Researcher: A tryptophan sits in a loop of this site, beside strands rich in leucine, valine and alanine. The target is a neurobeachin beta-propeller domain-containing protein from Strongylidae, possibly just one domain of it.

The target sequence is: MGDSLDHRLTVRWNNFVTTTDSRCLITCGYPDYSFRVIDTDSARVRQVIYGHGDVVTCIARSETSLFADCYVVTGSNDCTVALWHWNGQQGFVAGEYNVPGETPSPRAILTGHEAAISALAVSAEHGLVLSGCEGMFILFARGPFGTCTPHATVILRCL

The starting binder, a 69-residue minibinder, is: SNLRREKQEMVDPNGDTYVFDLTLDENGRIVSFDGEIKDKDTDDSLTVKVELRREGRKILIDSFEVEPN

A model of the two together, with the target as the first chain:
């Protein structure tokens, strides 16, 4: 059971992304508030990542590897967005030292939303994260790559 | 179409400028937005274009394009 796709996973829109090499699925929506990395060939769970205070609702990842910086961005019912470093060469969500087996830790916690995150997009090349919840979009600039806090933020409200 | 545009401008604490044109529907909801982010120190800038999609009551990001100027 733990060696395959979790049968409790409810696959919903934005509940998973694949890596560029198609070797990993990064999945969310788990009731234990985790998101998980799954090996596509074996269906084994590589990682279970905790950190959010409620269900992870959406995932986005960077497509660029030209600068050796790779990122996974998660949004949650806890109204936060988390930025995680993805080690693209070995296929894991990184912690402080970027080594296998380490407990993963977020590079940044992005706040400001007042409702559950429903939409994410990221441009790691340009240092931008766009996040959306009902009635609000936030564009986070430069913060995820330069500082933990405070982040440059631009709030765009939907009516 | 019954679309209208609204401009929003702001400066962050680092002095970078953000100028966005929002496209709104007749109910005042944002359908898309496009704009420019300009670095205070270098005058380098980025063009940002976002298309949104509504799925029921959710607003989702259909596309997010970022290009240097």
């Amino acid at each position: 059971m733990g060696d395959s796709l979790d049968h409790r996973l409810t696959v919903r829109w934005n509940n998973f992304v694949t890596t560029t090499d198609s070797r990993c699925l990064i999945t969310c929506g788990y009731p234990d508030y985790s998101f998980r990395v799954i090996d596509t060939d074996s269906a084994r769970v590589r990682q279970v990542i905790y950190g959010h205070g409620d269900v992870v609702t959406c995932i986005a990842r960077s497509e660029t590897s030209l600068f050796a910086d790779c990122y996974v961005v998660t949004g949650s019912n806890d109204c936060t967005v988390a930025l995680w470093h993805w080690n693209g060469q070995q296929g894991f969500v990184a912690g402080e030292y970027n080594v296998p087996g380490e407990t993963p830790s977020p590079r940044a916690i992005l706040t400001g939303h007042e409702a559950a995150i429903s939409a994410l997009a990221v441009s790691a090349e340009h240092g931008l994260v766009l996040s959306g919840c009902e009635g609000m979009f936030i564009l986070f600039a430069r913060g995820p790559f330069g500082t933990c806090t405070p982040h440059a933020t631009v709030i765009l409200r939907c009516l | 179409s019954n679309l209208r545009r609204e401009k929003q401008e702001m400066v962050d604490p680092n002095g970078d400028t953000y100028v966005f044109d929002l496209t709104l529907d007749e109910n005042g909801r944002i359908v898309s937005f496009d704009g420019e982010i300009k670095d205070k120190d270098t005058d380098d800038s980025l063009t940002v274009k976002v298309e949104l999609r509504r799925e029921g009551r959710k607003i989702l990001i259909d596309s997010f394009e970022v290009e240097p100027n």

Modeller: Every structure and outcome here comes from computation, not experiment. Each design is compared with the reference, the best design so far, which at first is the starting binder.

Researcher: What does D39->S do in the binder's loop?

Modeller: It scores about level with the reference. D39 forms a salt bridge with target R142, which the short, neutral serine only grazes. That charge pair appears dispensable.

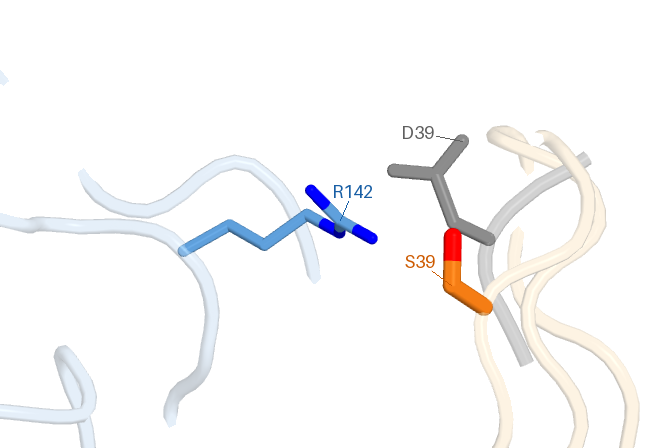
D39->S beside target R142, with the old side chain gray, the new one orange and target residues blue. Throughout, dashed lines are the polar contacts of just the one model drawn; some don't hold up in repeat predictions, and the text doesn't count them.

Researcher: And I61->M + F64->I, on the binder's fifth strand?

Modeller: The calculation strongly disfavors the pair and cannot place the binder reliably. In the reference, I61 lies against target A119, L120, A121 and L130, while F64 covers A121, V122, L128, L130 and L139. All the side chains are hydrophobic, so shape probably matters, but neither mutation can be singled out.

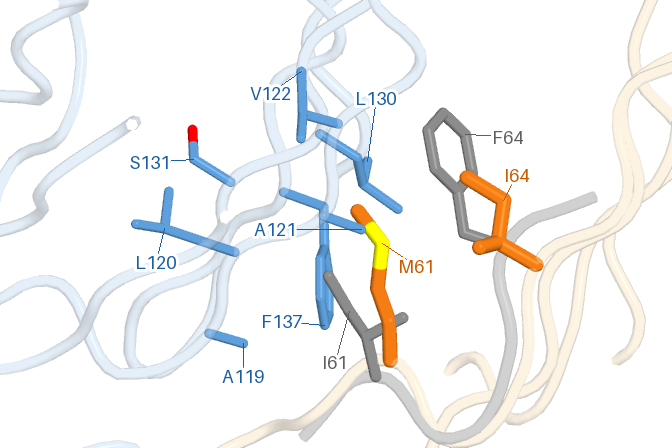
I61->M + F64->I laid onto the earlier pose, near target A119, L120, A121, V122 and L130.

Researcher: How does R53->K on the fourth strand fare?

Modeller: Predicted binding is essentially unchanged. The arginine only brushes the target's tryptophan, W13, and lysine keeps the charge without a lasting contact. Binder Y18 picks up target A152, to no evident benefit.

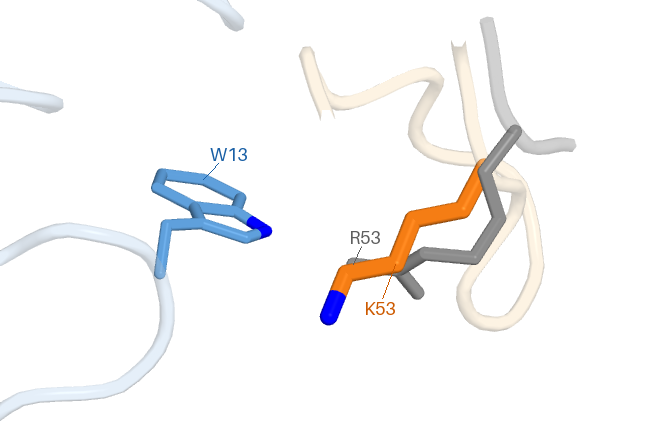
R53->K near target W13.

Researcher: What about V50->R, on the same strand?

Modeller: That design scores far below the reference, with no dependable binding pose. V50 rests on target L130. A long, charged side chain is presumably hard to accommodate against that nonpolar surface.

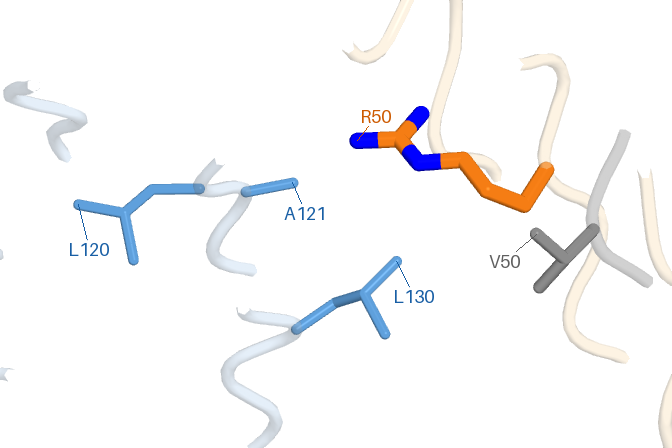
V50->R with target L120, A121 and L130.

Researcher: What happens with F33->T on the third strand?

Modeller: The calculation has no real preference. The phenylalanine touches target L130 and L156, and the smaller, polar threonine holds neither. The contacts don't explain why that loss costs so little.

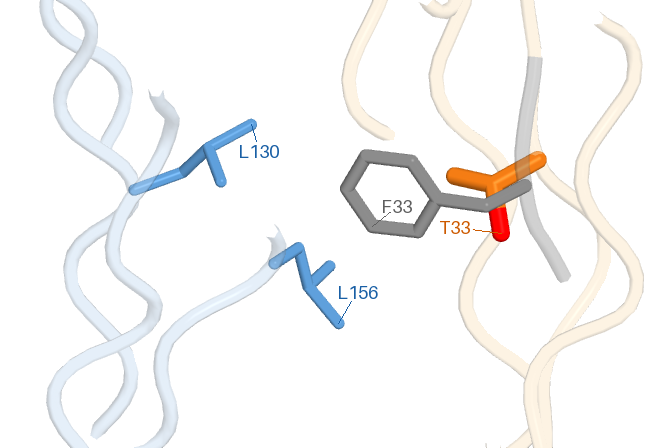
F33->T with target L130 and L156.

Researcher: And L52->I on the fourth strand?

Modeller: It scores above the reference and replaces it. Both isomers lie against target F137, but binder N14 now hydrogen-bonds to target H151, and binder I59 reaches target E134. Isoleucine branches close to the backbone, which suits a strand and may seat this one better.

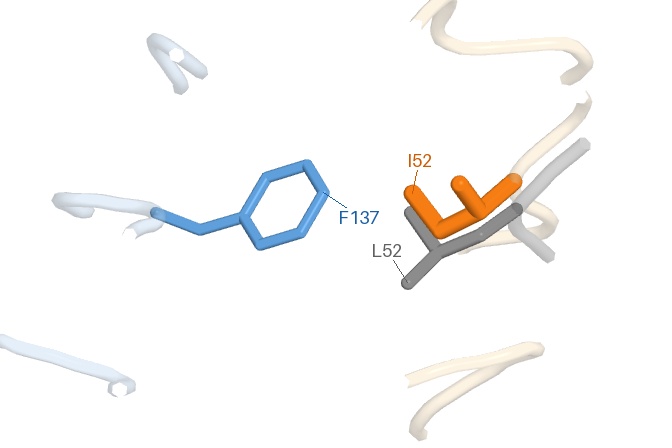
L52->I against target F137.

Researcher: With I52 in place, what does N14->G + V66->I do?

Modeller: Predicted binding is weaker. Glycine in the binder's loop gives up the hydrogen bond to target H151. On the fifth strand, isoleucine keeps the valine's contacts with target H126 and L128 but loses S123. Either mutation, or both, could be responsible.

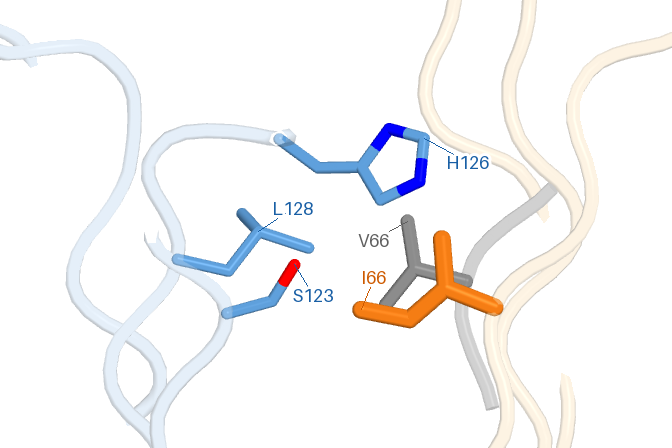
V66->I with target S123, H126 and L128.

Researcher: How about F64->Y?

Modeller: It falls far below the reference, and the binder's placement becomes uncertain. Tyrosine adds only a hydroxyl to the ring that covers target A121, V122, L128, L130 and L139. That hydrophobic patch probably has neither room nor a hydrogen-bond partner for it.

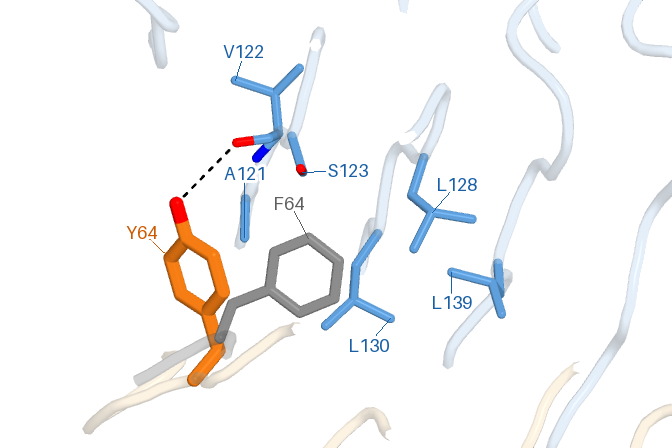
F64->Y among target A121, V122, S123, L128, L130 and L139.

Researcher: What does F20->I do on the second strand?

Modeller: The two designs score about the same. Phenylalanine touches target L139, whereas isoleucine touches L156. Trading one leucine contact for another seems an even exchange.

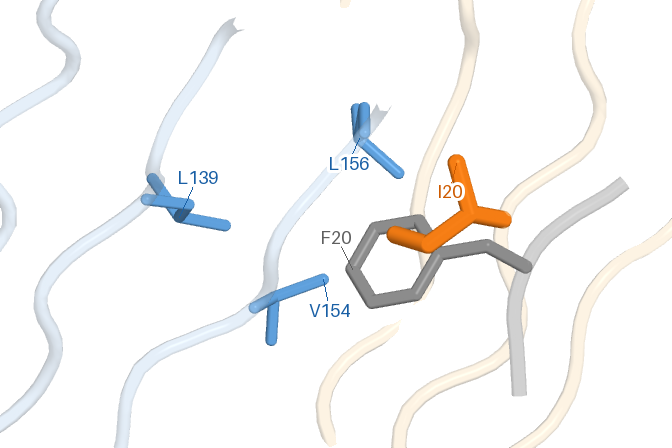
F20->I with target L139, V154 and L156.

Researcher: And I61->V?

Modeller: The calculation disfavors it. Valine, one carbon shorter, still meets target L130 but no longer reaches A119, L120 or A121. Isoleucine's extra length likely fills the space over the small alanines.

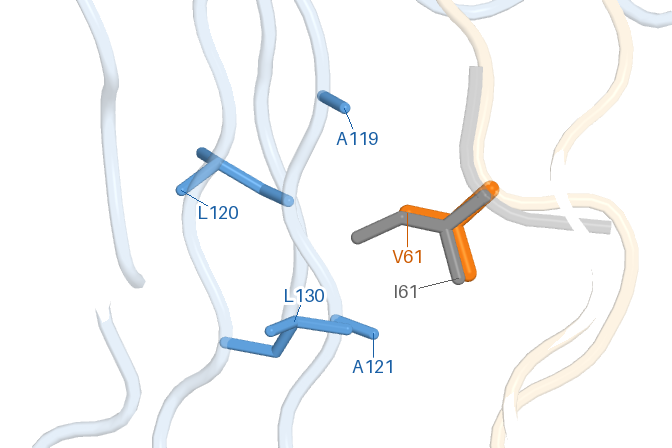
I61->V with target A119, L120, A121 and L130.

Researcher: What comes of Y18->F on the second strand?

Modeller: It scores below the reference. Tyrosine spans target A141 and V154, while phenylalanine keeps only V154. The hydroxyl may add reach or help orient the ring, though no hydrogen bond is evident.

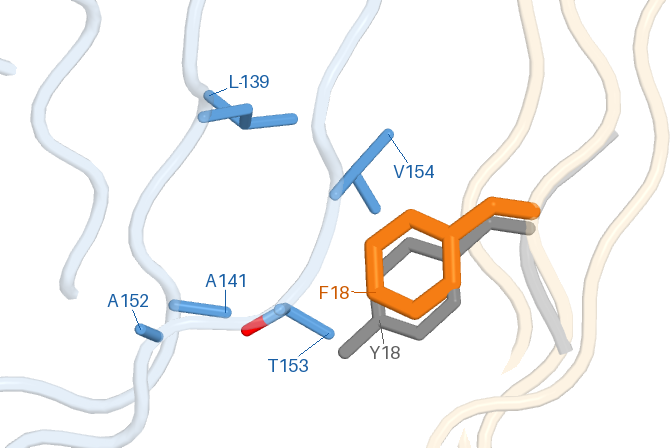
Y18->F with target L139, A141, A152, T153 and V154.

Researcher: How does V50->Y compare?

Modeller: Predicted binding weakens. The tyrosine keeps target L130 and adds F137, but the pose shifts. Binder M10, D12 and N14 lose target V154, A152 and H151 respectively, while binder M10 and Y18 find target I155 and binder I59 finds target G135. As with arginine, a large side chain seems to fit poorly here.

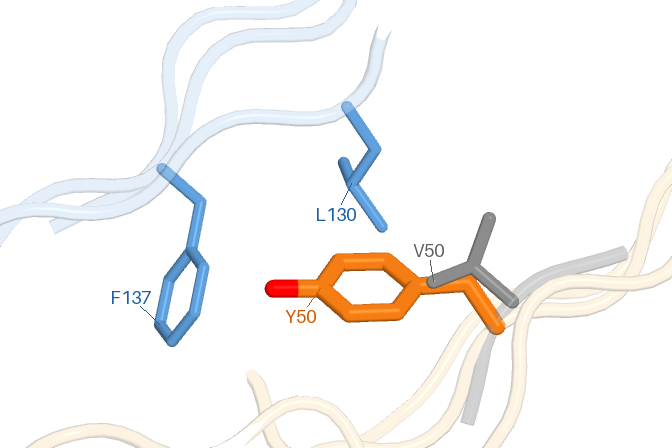
V50->Y with target L130 and F137.

Researcher: And V50->I + K58->R?

Modeller: The pair is strongly disfavored by the calculation. Isoleucine keeps the contact with target L130. On the fifth strand, K58 only skims target S118, whereas arginine lies against W13 and brings its positive charge close to target R12. Binder N14, Y18 and F20 also lose target H151, A141 and L139 respectively. Repulsion or extra bulk at position 50 could contribute, and this design cannot separate them.

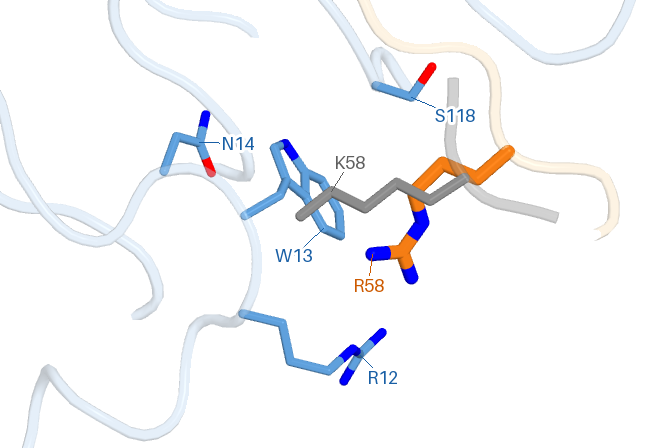
K58->R with target R12, W13, N14 and S118.

Researcher: What about G35->V on the third strand?

Modeller: Predicted binding is much stronger, and this becomes the reference. Glycine makes no lasting contact and valine only grazes target L139, so the effect is probably indirect. Valine suits a strand far better than flexible glycine does, and may steady the sheet. Around it, binder Y18 moves from target A141 to L139, binder F20 leaves L139, and binder L22 gains target L156. Binder N14 switches its hydrogen bond from target H151 to the backbone of P150.

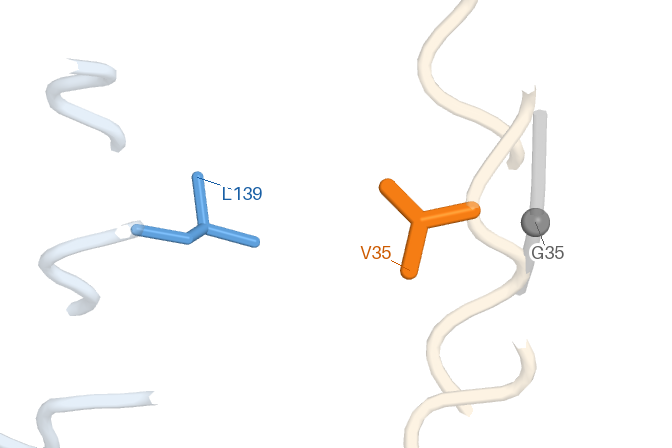
G35->V near target L139.

Researcher: Carrying I52 and V35, what does the loop mutation R29->N do?

Modeller: It scores below the reference. Arginine lies along target L159, probably using the nonpolar part of its long side chain, and asparagine hardly reaches it. Binder I37 loses target L128 and F145, and binder D39 also loses F145. Binder D16 and D39 gain salt bridges to target R142 and binder Y18 regains target A141, but these do not compensate.

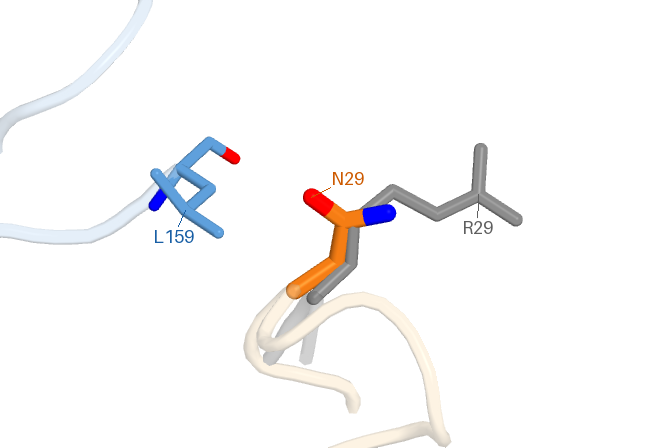
R29->N beside target L159.

Researcher: And I30->L + P68->S?

Modeller: The calculation favors this design, which becomes the reference. In the loop, leucine keeps target C158, exchanges L156 for F137, and forms a backbone-to-backbone hydrogen bond with L159. At the end of the fifth strand, serine only brushes target H126, as proline does. Binder Y18 regains target A141 and binder I61 gains target F137, while binder I37 and D39 lose their hold on target F145, and I37 on L128. The contacts change more at position 30, but the credit belongs to the pair.

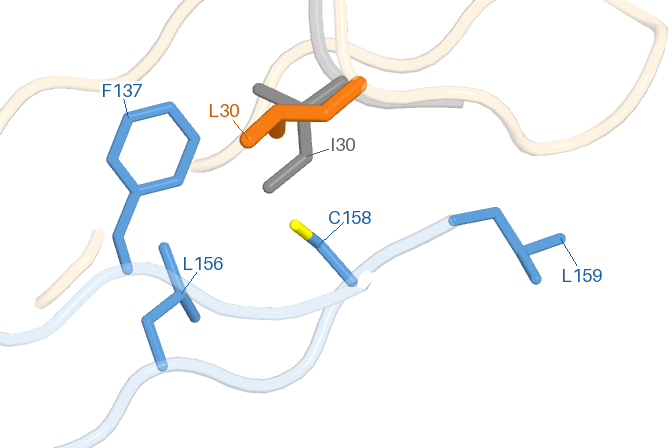
I30->L with target F137, L156, C158 and L159.

Researcher: What does L30->E do from there?

Modeller: Predicted binding is far weaker. Glutamate keeps neither the contacts with target F137 and C158 nor the backbone bond to L159, and binder Y18 loses target A141. A charged group presumably prefers water to this nonpolar corner.

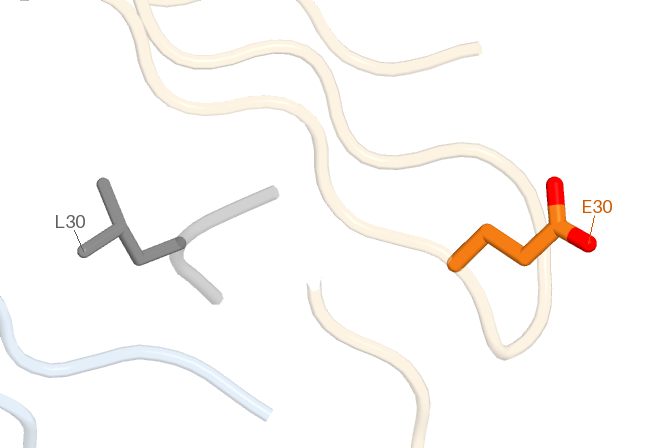
L30->E, with the old binder laid onto the new pose and no target residue close enough to draw.

Researcher: And V35->L?

Modeller: It scores on a par with the reference, so valine stays. Both side chains only graze target L139. This fits the idea that replacing glycine matters more than the exact hydrophobic shape.

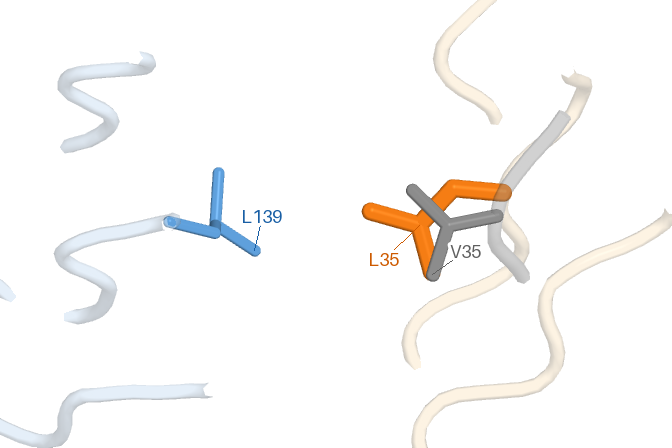
V35->L near target L139.

Researcher: Which design is best overall?

Modeller: The one carrying I30->L + G35->V + L52->I + P68->S. It scores far above the start, and its interface is predicted with confidence.

Its sequence is: SNLRREKQEMVDPNGDTYVFDLTLDENGRLVSFDVEIKDKDTDDSLTVKVEIRREGRKILIDSFEVESN

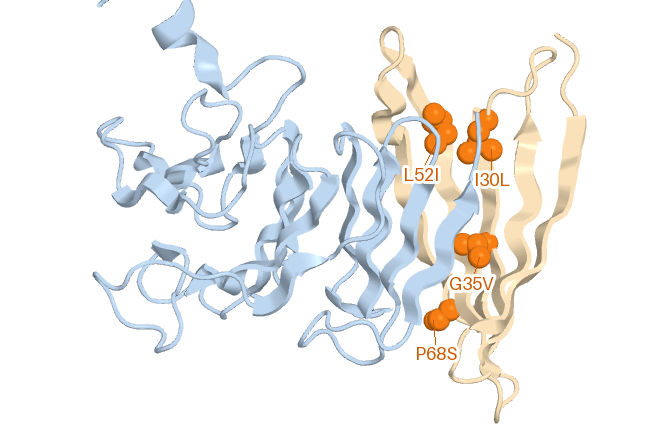
The whole final complex, with the target pale blue, the binder pale orange and side chains that differ from the start as orange spheres.

Researcher: What does this target want from a binder?

Modeller: The predictions favor a sheet with a closely fitted hydrophobic face. At its center, binder I61 and F64 cover the target strand around A119 to V122, along with L130. The preferences there are isoleucine over valine at 61, phenylalanine over tyrosine at 64, and a compact valine at 50. Binder I59 adds a backbone hydrogen bond to target S118, and binder I52 and L30 meet target F137.

Toward the edges, the calculation prefers tyrosine at binder position 18, over target L139, A141 and V154, and a long arginine at 29, along target L159. It also favors valine or leucine over glycine at 35, although they scarcely touch the target. Binder positions 20, 33, 39 and 53 tolerate the substitutions tried, and salt bridges to target R142 appear to add little.

The things to avoid, on these predictions, are charge at binder positions 30 and 50, a bulky ring at 50, a shorter side chain at 61 and a hydroxyl on the ring at 64.